# Side-chain substitutions in a minibinder against MreB

We start with a helical minibinder of 84 residues, which sits against a short helix and neighbouring loops of its target, the rod shape-determining protein MreB from Gammaproteobacteria. The target sequence may represent just one domain of that protein.

Target: MALQQTLYIRIYRNRITIQDVESQAISSVDTVSPFTTDRLLVGQFSTAVETLQKAIRQIHTGWRALLIRPIILIQPLEMIEGSLSEVEERIFKELAASAKANRIVVWTGPELSPQQVMEQTKNAR

Starting design: PTLEELFAPYMATDAFARFMYQAAQRVGERKGRRLAELLARLMESEENPALAPQDKATLAEIYRLTGLSKDEFIDRLNEFLEQQ

Computed backbone of the complex, before any changes:
């Protein structure tokens, strides 16, 4: 088994989906308490962190998860009809950092295949 | 068997095993042989989920034998992985 872990995190209104690219495991969590507000996809940051941690726990069940800091590509999929502001980009970086990411890519392009996620994260240091 | 032979079943396909082998070479023969045994327990645990509750204790012993805190161990492991 590869020791590197790459997570593809997709953010929807009040829902976070995680795919472990190497294992193909997928978790999706709809929050009970909303993190999305009228103006921001992630407006209630602590609620988004809780939602993300719940999703992670559903796919990280082995001892390797205790040791490995993942590479994270995080993609907002709603409320992005323009470009992300610097504040919004920082919010997504901080959210990924709460999952103890070793490297973070904020992605606003089209949804990616697992191969494309690996390609986009290969150049991240 | 030598330390190399004890770790060989895992090293070709598993970077964690290679990291553990380097640690075993630094801590002396007795501790190194124990590290090989603990690695084998972790590998068996992946094949048998019923063994997973023991994994934290196994890792704690690994940290102790290497002389590293949990955080130091994780830092060094992740540095090693960057170089693979």
């Amino acid at each position: 088994m590869a020791l590197q872990q790459t997570l593809y995190i997709r953010i929807y209104r009040n829902r976070i989906t995680i795919q472990d690219v190497e294992s193909q495991a997928i978790s999706s969590v709809d929050t009970v308490s909303p993190f999305t507000t009228d103006r921001l996809l992630v407006g209630q940051f602590s609620t988004a962190v809780e939602t993300l941690q719940k999703a992670i726990r559903q796919i990280h069940t082995g001892w390797r998860a205790l040791l490995i800091r993942p590479i994270i590509l995080i993609q907002p999929l709603e409320m992005i009809e323009g470009s992300l502001s610097e504040v919004e980009e920082r919010i997504f970086k901080e959210l990924a950092a709460s999952a103890k990411a070793n490297r973070i890519v904020v992605w606003t392009g089209p949804e990616l295949s697992p191969q494309q996620v690996m390609e986009q994260t290969k150049n991240a240091r | 068997p030598t330390l190399e032979e004890l770790f060989a079943p895992y090293m070709a396909t598993d970077a964690f095993a290679r990291f553990m082998y380097q640690a075993a070479q630094r801590v002396g023969e007795r501790k190194g042989r124990r590290l090989a045994e603990l690695l084998a327990r972790l590998m068996e645990s992946e094949e048998n989920p019923a063994l997973a509750p023991q994994d934290k204790a196994t890792l704690a012993e690994i940290y102790r034998l290497t002389g590293l805190s949990k955080d130091e161990f994780i830092d060094r492991l992740n540095e090693f992985l960057e170089q693979q």

Every structure here is a prediction, and each statement about binding comes from a computed assessment of the modelled interface, not from measurement.

The target's helix presents Trp63, Leu66 and Leu67. Binder Phe16, Leu42 and Leu59 gather around these greasy side chains, joined by Tyr63, Phe73, Ile74 and Leu77. Binder Asn78 hydrogen-bonds to the target backbone at Leu67 and Arg69, and binder Leu81 rests against target Leu3.

Around this patch, the binder's acids meet the target's arginines: Asp14 and Glu46 pair with Arg64, Asp75 with Arg69, and Glu82 with Arg103. Each variant alters the binder and is compared with the current lead, the best design up to that point.

## A15V, I74V and L81M

With A15V, I74V and L81M, the variant is predicted to bind about as tightly as the starting design. Binder Val74 is shorter than isoleucine but still meets target Leu67 and Arg69. Met81 takes over the contact with target Leu3, and Val15 only grazes the target's N-terminus. One greasy side chain seems able to stand in for another here. We keep the starting design.

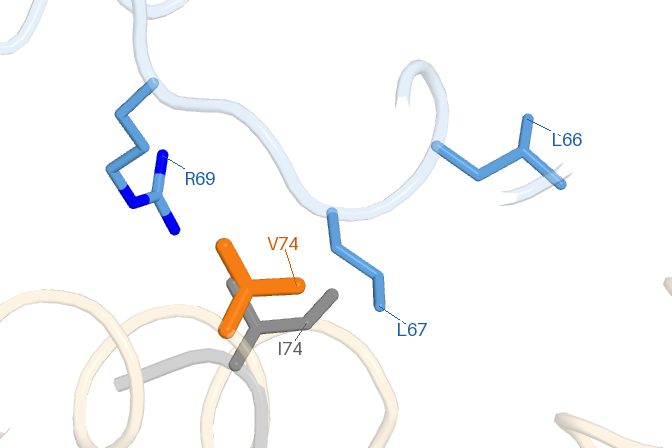
I74V beside target Leu66, Leu67 and Arg69, with the old side chain gray, the new one orange and target residues blue. Dashes in these pictures mark polar contacts in a single prediction; the text goes by what most predictions agree on, which may be fewer bonds.

## E47K, D71E and L77V

Combining E47K, D71E and L77V leaves predicted binding essentially unchanged. Binder position 47 has no lasting contact with either charge, and Glu71 just brushes target Arg69. The smaller Val77 lets go of target Leu67, and binder Lys56 loses target Leu66. Those contacts appear dispensable in this combination, and the starting design remains the current lead.

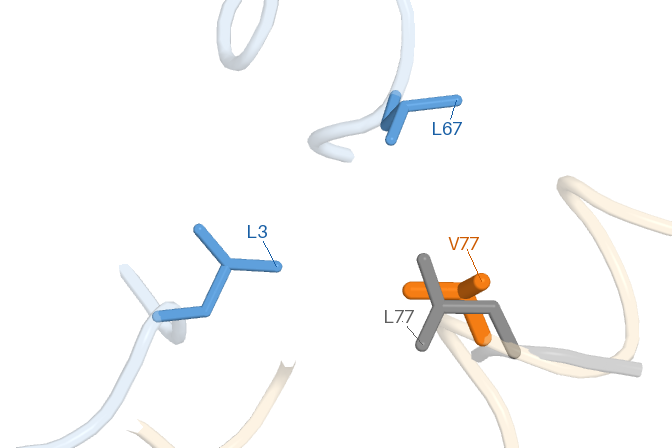
L77V with target Leu3 and Leu67.

## A12P, E47K and D71E

A12P, together with E47K and D71E, is also predicted to bind much like the starting design. Pro12 lies in a binder loop clear of the target, and the other substitutions behave as before. Binder Asn78 loses its hydrogen bonds to the target backbone while binder Leu81 picks up target Gln4, with no net effect. Nothing is carried forward.

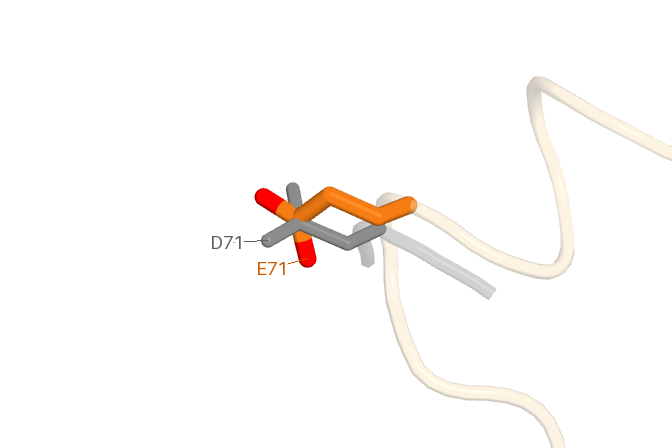
D71E, with no target residue close enough to be drawn.

## L59I, I74L and N78Y

The variant carrying L59I, I74L and N78Y is predicted to bind far more tightly. Binder Tyr78 preserves the asparagine's hydrogen bonds to the backbone of target Leu67 and Arg69, and adds contact with Ile68. Ile59 reaches target Trp63 as well as Leu66 and Leu67, while Leu74 keeps the same partners as before. Binder Asp71 gains a salt bridge to target Arg69, although a few contacts elsewhere fade.

A plausible reading is that tyrosine covers more of the target loop while still satisfying its backbone, but we cannot divide the credit from this variant. All three substitutions enter the current lead.

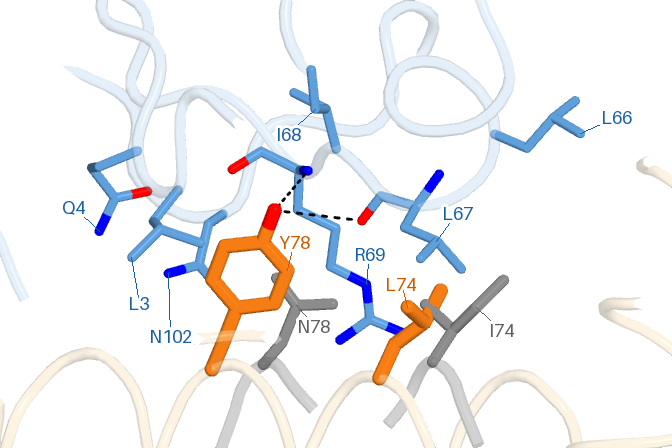
N78Y and I74L near target Leu3, Leu67, Ile68 and Arg69.

## L42M, I59L and D75E

L42M, I59L and D75E give a variant predicted to bind more weakly. Binder Met42 holds target Trp63 as leucine does, but Leu59 and Glu46 both lose their contact with that ring. Binder Glu75 also drops the salt bridge to target Arg69. Thinner coverage of the tryptophan may contribute, though no single cause is isolated. The current lead stands.

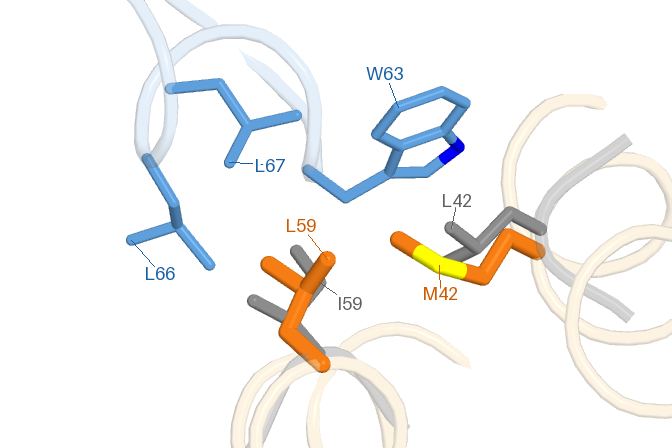
I59L and L42M around target Trp63, Leu66 and Leu67.

## T2S and L74I

Predicted binding becomes tighter with T2S and L74I. Binder position 2 stays off the interface, and position 74 touches target Leu67 and Arg69 either way. Binder Leu77 regains target Leu67, and Tyr78 now hydrogen-bonds to the backbone of target Leu3 and Arg69.

Meanwhile, binder Asp71 and Asp75 lose their salt bridges to target Arg69, and binder Lys70 comes near that like charge. The contacts do not clearly explain the gain. This variant becomes the current lead.

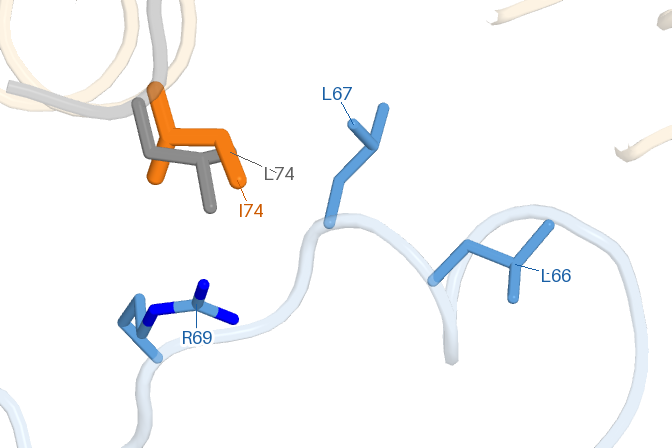
L74I beside target Leu66, Leu67 and Arg69.

## P1S, A12E and D71Q

P1S, A12E and D71Q make no appreciable difference to predicted binding. None of these binder positions holds the target before or after, which probably explains the tolerance. The current lead stays.

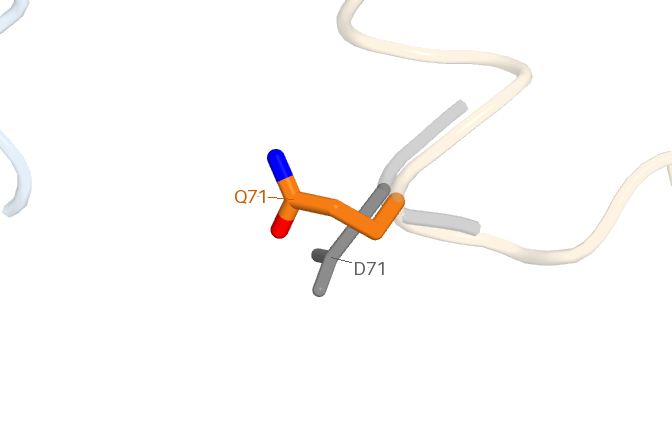
D71Q, with no target residue within drawing range.

## E47K, I59L and Y78N

With E47K, I59L and Y78N, the design is predicted to bind far more weakly. Binder Asn78 still hydrogen-bonds to the target backbone, but cannot cover target Leu3 and Ile68 as the ring does. Leu59 loses target Trp63, and Lys47 remains out of contact. Binder Asp75 recovers its salt bridge to target Arg69, which apparently cannot make up for the lost packing. We discard the variant.

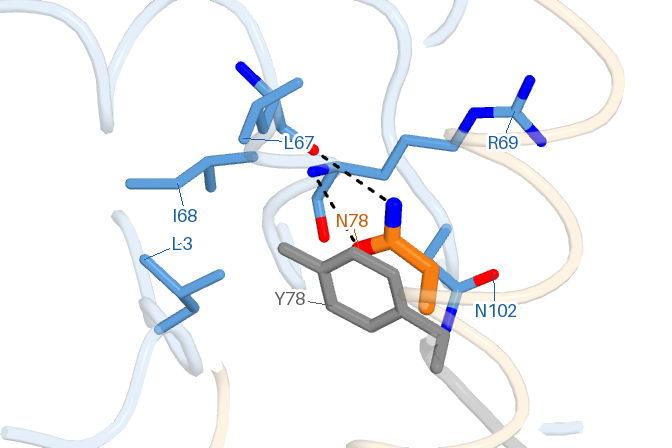
Y78N among target Leu3, Leu67, Ile68, Arg69 and Asn102.

## F16L, Y78F and E82K

Far weaker binding is predicted for F16L, Y78F and E82K. Binder Phe78 has no hydroxyl, and the hydrogen bonds to the target backbone disappear. Its ring leaves target Leu3, Ile68 and Arg69 for Asn102. Binder Leu16 falls short of target Leu3, and Lys82 loses the glutamate's faint contacts.

The hydroxyl may be what anchors the ring, although the other substitutions could share the blame. The current lead is unchanged.

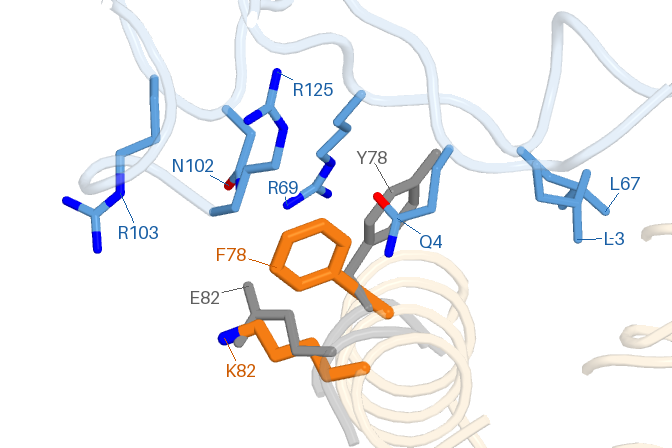
Y78F and E82K near target Leu3, Gln4, Arg69, Asn102 and Arg103.

## I59L and Y78N

Just I59L and Y78N, without E47K, yield a variant predicted to bind far more weakly. Binder Asn78 again gives up target Leu3 and Ile68, Leu59 touches only target Leu67, and binder Leu81 lets go of target Gln4. So this pair is enough for a large predicted loss, and we do not adopt it.

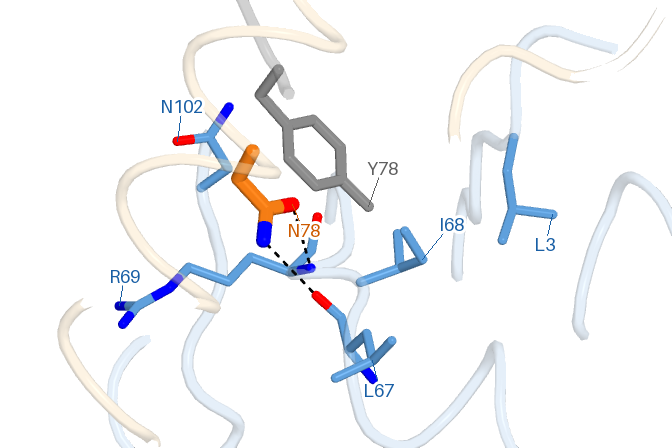
Y78N with target Leu3, Leu67, Ile68 and Arg69.

## I59L and D71Q

Pairing I59L with D71Q gives a variant predicted to bind about as tightly as the current lead, which we keep. Binder Leu59 retains only target Leu66, and Gln71 skims target Arg69.

This is a useful comparison. Leucine at binder position 59 is tolerated here, with Tyr78 present, so the large drop with I59L and Y78N most likely comes mainly from losing the tyrosine.

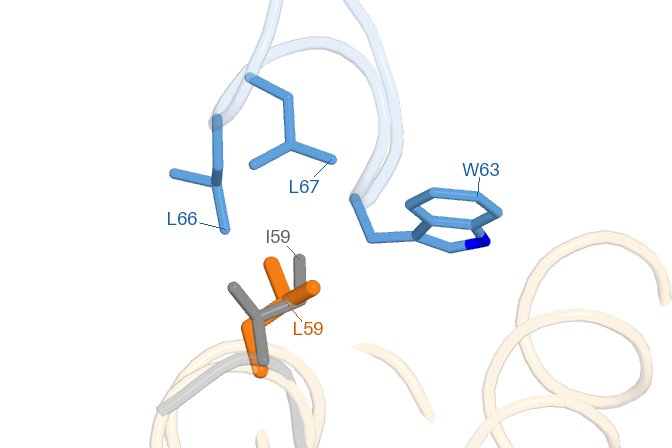
I59L facing target Trp63, Leu66 and Leu67.

## P1S and M11E

For P1S and M11E, predicted binding holds level. Both binder positions lie clear of the target, so even exchanging a greasy side chain for an acid seems to go unnoticed. Neither substitution is retained.

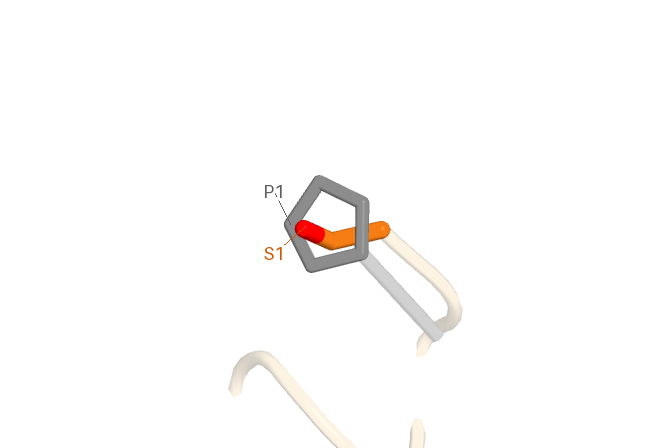
P1S, with no target residue near enough to appear.

## E46Q, I59E and K70R

The E46Q, I59E and K70R variant is predicted to bind far more weakly. It has no reliable modelled placement, so we can reason only from the old contacts. Binder Ile59 sits among target Trp63, Leu66 and Leu67, where burying a carboxylate should be costly. Gln46 lacks the charge that pairs with target Arg64, and Arg70 stays positive at a position near target Arg69. We keep the current lead.

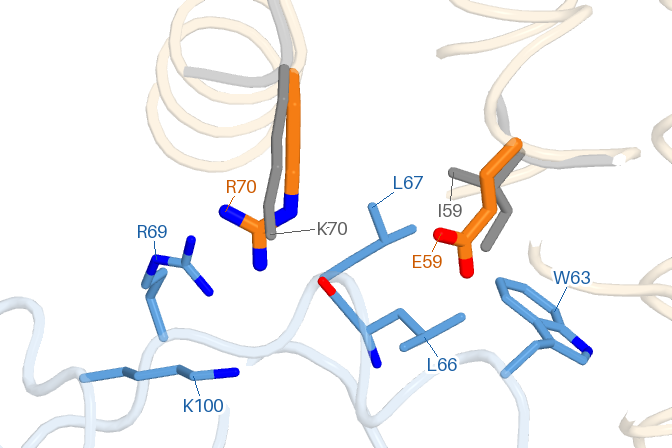
I59E and K70R, laid onto the current lead's pose, with target Trp63, Leu66, Leu67, Arg69 and Lys100.

## I74E and Y78Q

Introducing I74E and Y78Q makes predicted binding far weaker. Binder Glu74 forms salt bridges with target Arg69 and Lys100 but abandons Leu67. Gln78 touches target Asn102 and loses the tyrosine's packing and hydrogen bonds. The new charge pairs seem a poor exchange for that close fit, and the variant is set aside.

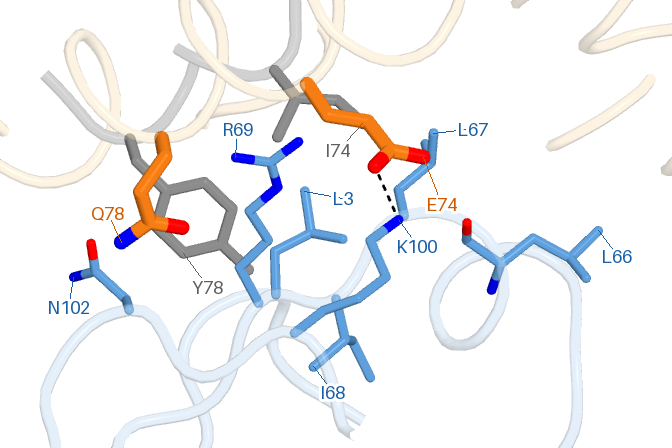
Y78Q and I74E near target Leu3, Leu67, Ile68, Arg69, Lys100 and Asn102.

## E46K, Y78E and L81M

E46K, Y78E and L81M produce a design predicted to bind far more weakly. The binder shifts on the target. Its Lys46 loses target Trp63 and Arg64, and Met81 keeps target Leu3 but not Gln4. Binder Glu78, Asp71 and Asp75 all pair with target Arg69, yet crowding acids around this arginine does not appear to compensate. The current lead remains.

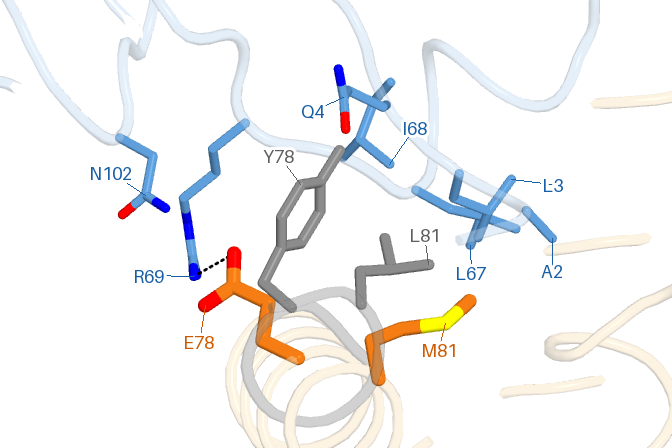
Y78E and L81M beside target Leu3, Gln4, Ile68 and Arg69.

## L42M, L81I and E82Q

Although L42M, L81I and E82Q are chemically conservative, the variant is predicted to bind far more weakly. Binder Met42 keeps target Trp63, and Gln82 remains marginal. Ile81 loses both the packing and the backbone hydrogen bond with target Gln4. Elsewhere, binder Phe16, Glu46 and Ile59 lose packing against target Leu3, Trp63 and Leu67, respectively.

Small shape changes may be loosening the whole interface, but we cannot say which is responsible. None is carried forward.

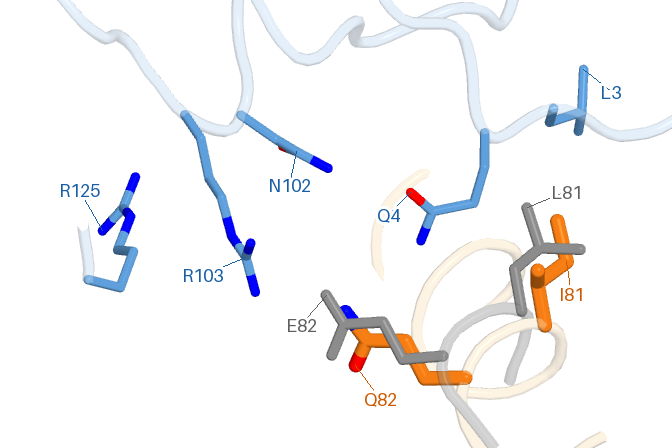
L81I and E82Q near target Leu3, Gln4, Asn102 and Arg103.

## D14E, L42E and E82K

With D14E, L42E and E82K, predicted binding is far weaker. The modelled placement is too uncertain to read new contacts. In the current lead, binder Leu42 lies against target Trp63, so an acid there is a likely culprit. Lengthening binder Asp14 could also disturb its salt bridge to target Arg64, while Lys82 reverses a peripheral charge. The current lead stays.

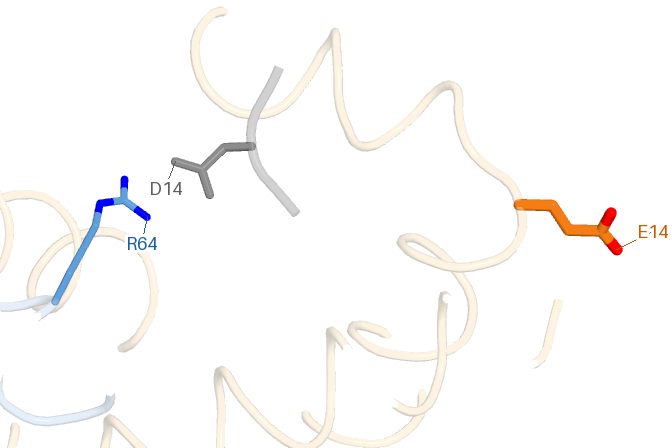
D14E, laid onto the current lead's pose, with target Arg64.

## What this target asks of a binder

The best design overall carries T2S, L59I and N78Y, with position 74 back at its original isoleucine. It is predicted to bind far more tightly than the starting design, and its interface is modelled with confidence.

Final design: PSLEELFAPYMATDAFARFMYQAAQRVGERKGRRLAELLARLMESEENPALAPQDKATIAEIYRLTGLSKDEFIDRLYEFLEQQ

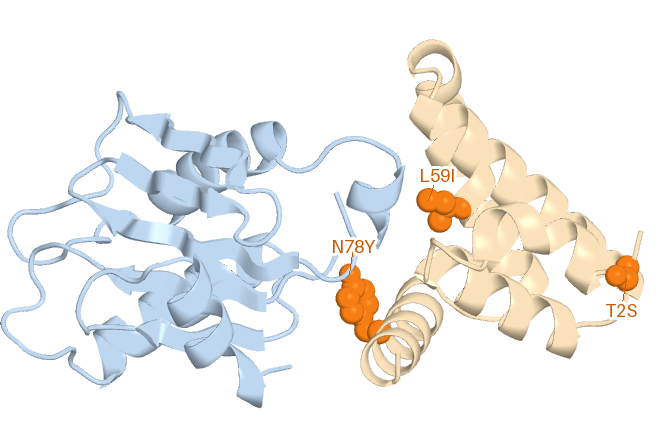
The final complex, with the target pale blue, the binder pale orange and side chains that differ from the start as orange spheres.

The predictions favor tyrosine at binder position 78 most clearly. It covers target Leu3, Ile68 and Arg69 while hydrogen-bonding to the target backbone. Every variant replacing it with asparagine, phenylalanine, glutamine or glutamate is predicted to bind far more weakly, though each includes other substitutions.

They also favor a hydrophobic cradle for target Trp63, Leu66 and Leu67, built from binder Phe16, Leu42, Ile59, Tyr63, Ile74 and Leu77. Leucine can serve at position 59, but variants with an acid at 42, 59 or 74 all fare badly. Binder Leu81 extends the interface to target Leu3 and Gln4, and even conservative changes around there call for caution.

At the rim, the favored design keeps binder Asp14 and Glu46 paired with target Arg64, while binder positions 1, 11, 12, 47 and 71 tolerate the changes tried. Salt bridges to target Arg69 are absent from the best design and appear in many poorer ones, so the predictions argue against trading hydrophobic fit or the tyrosine for more of them.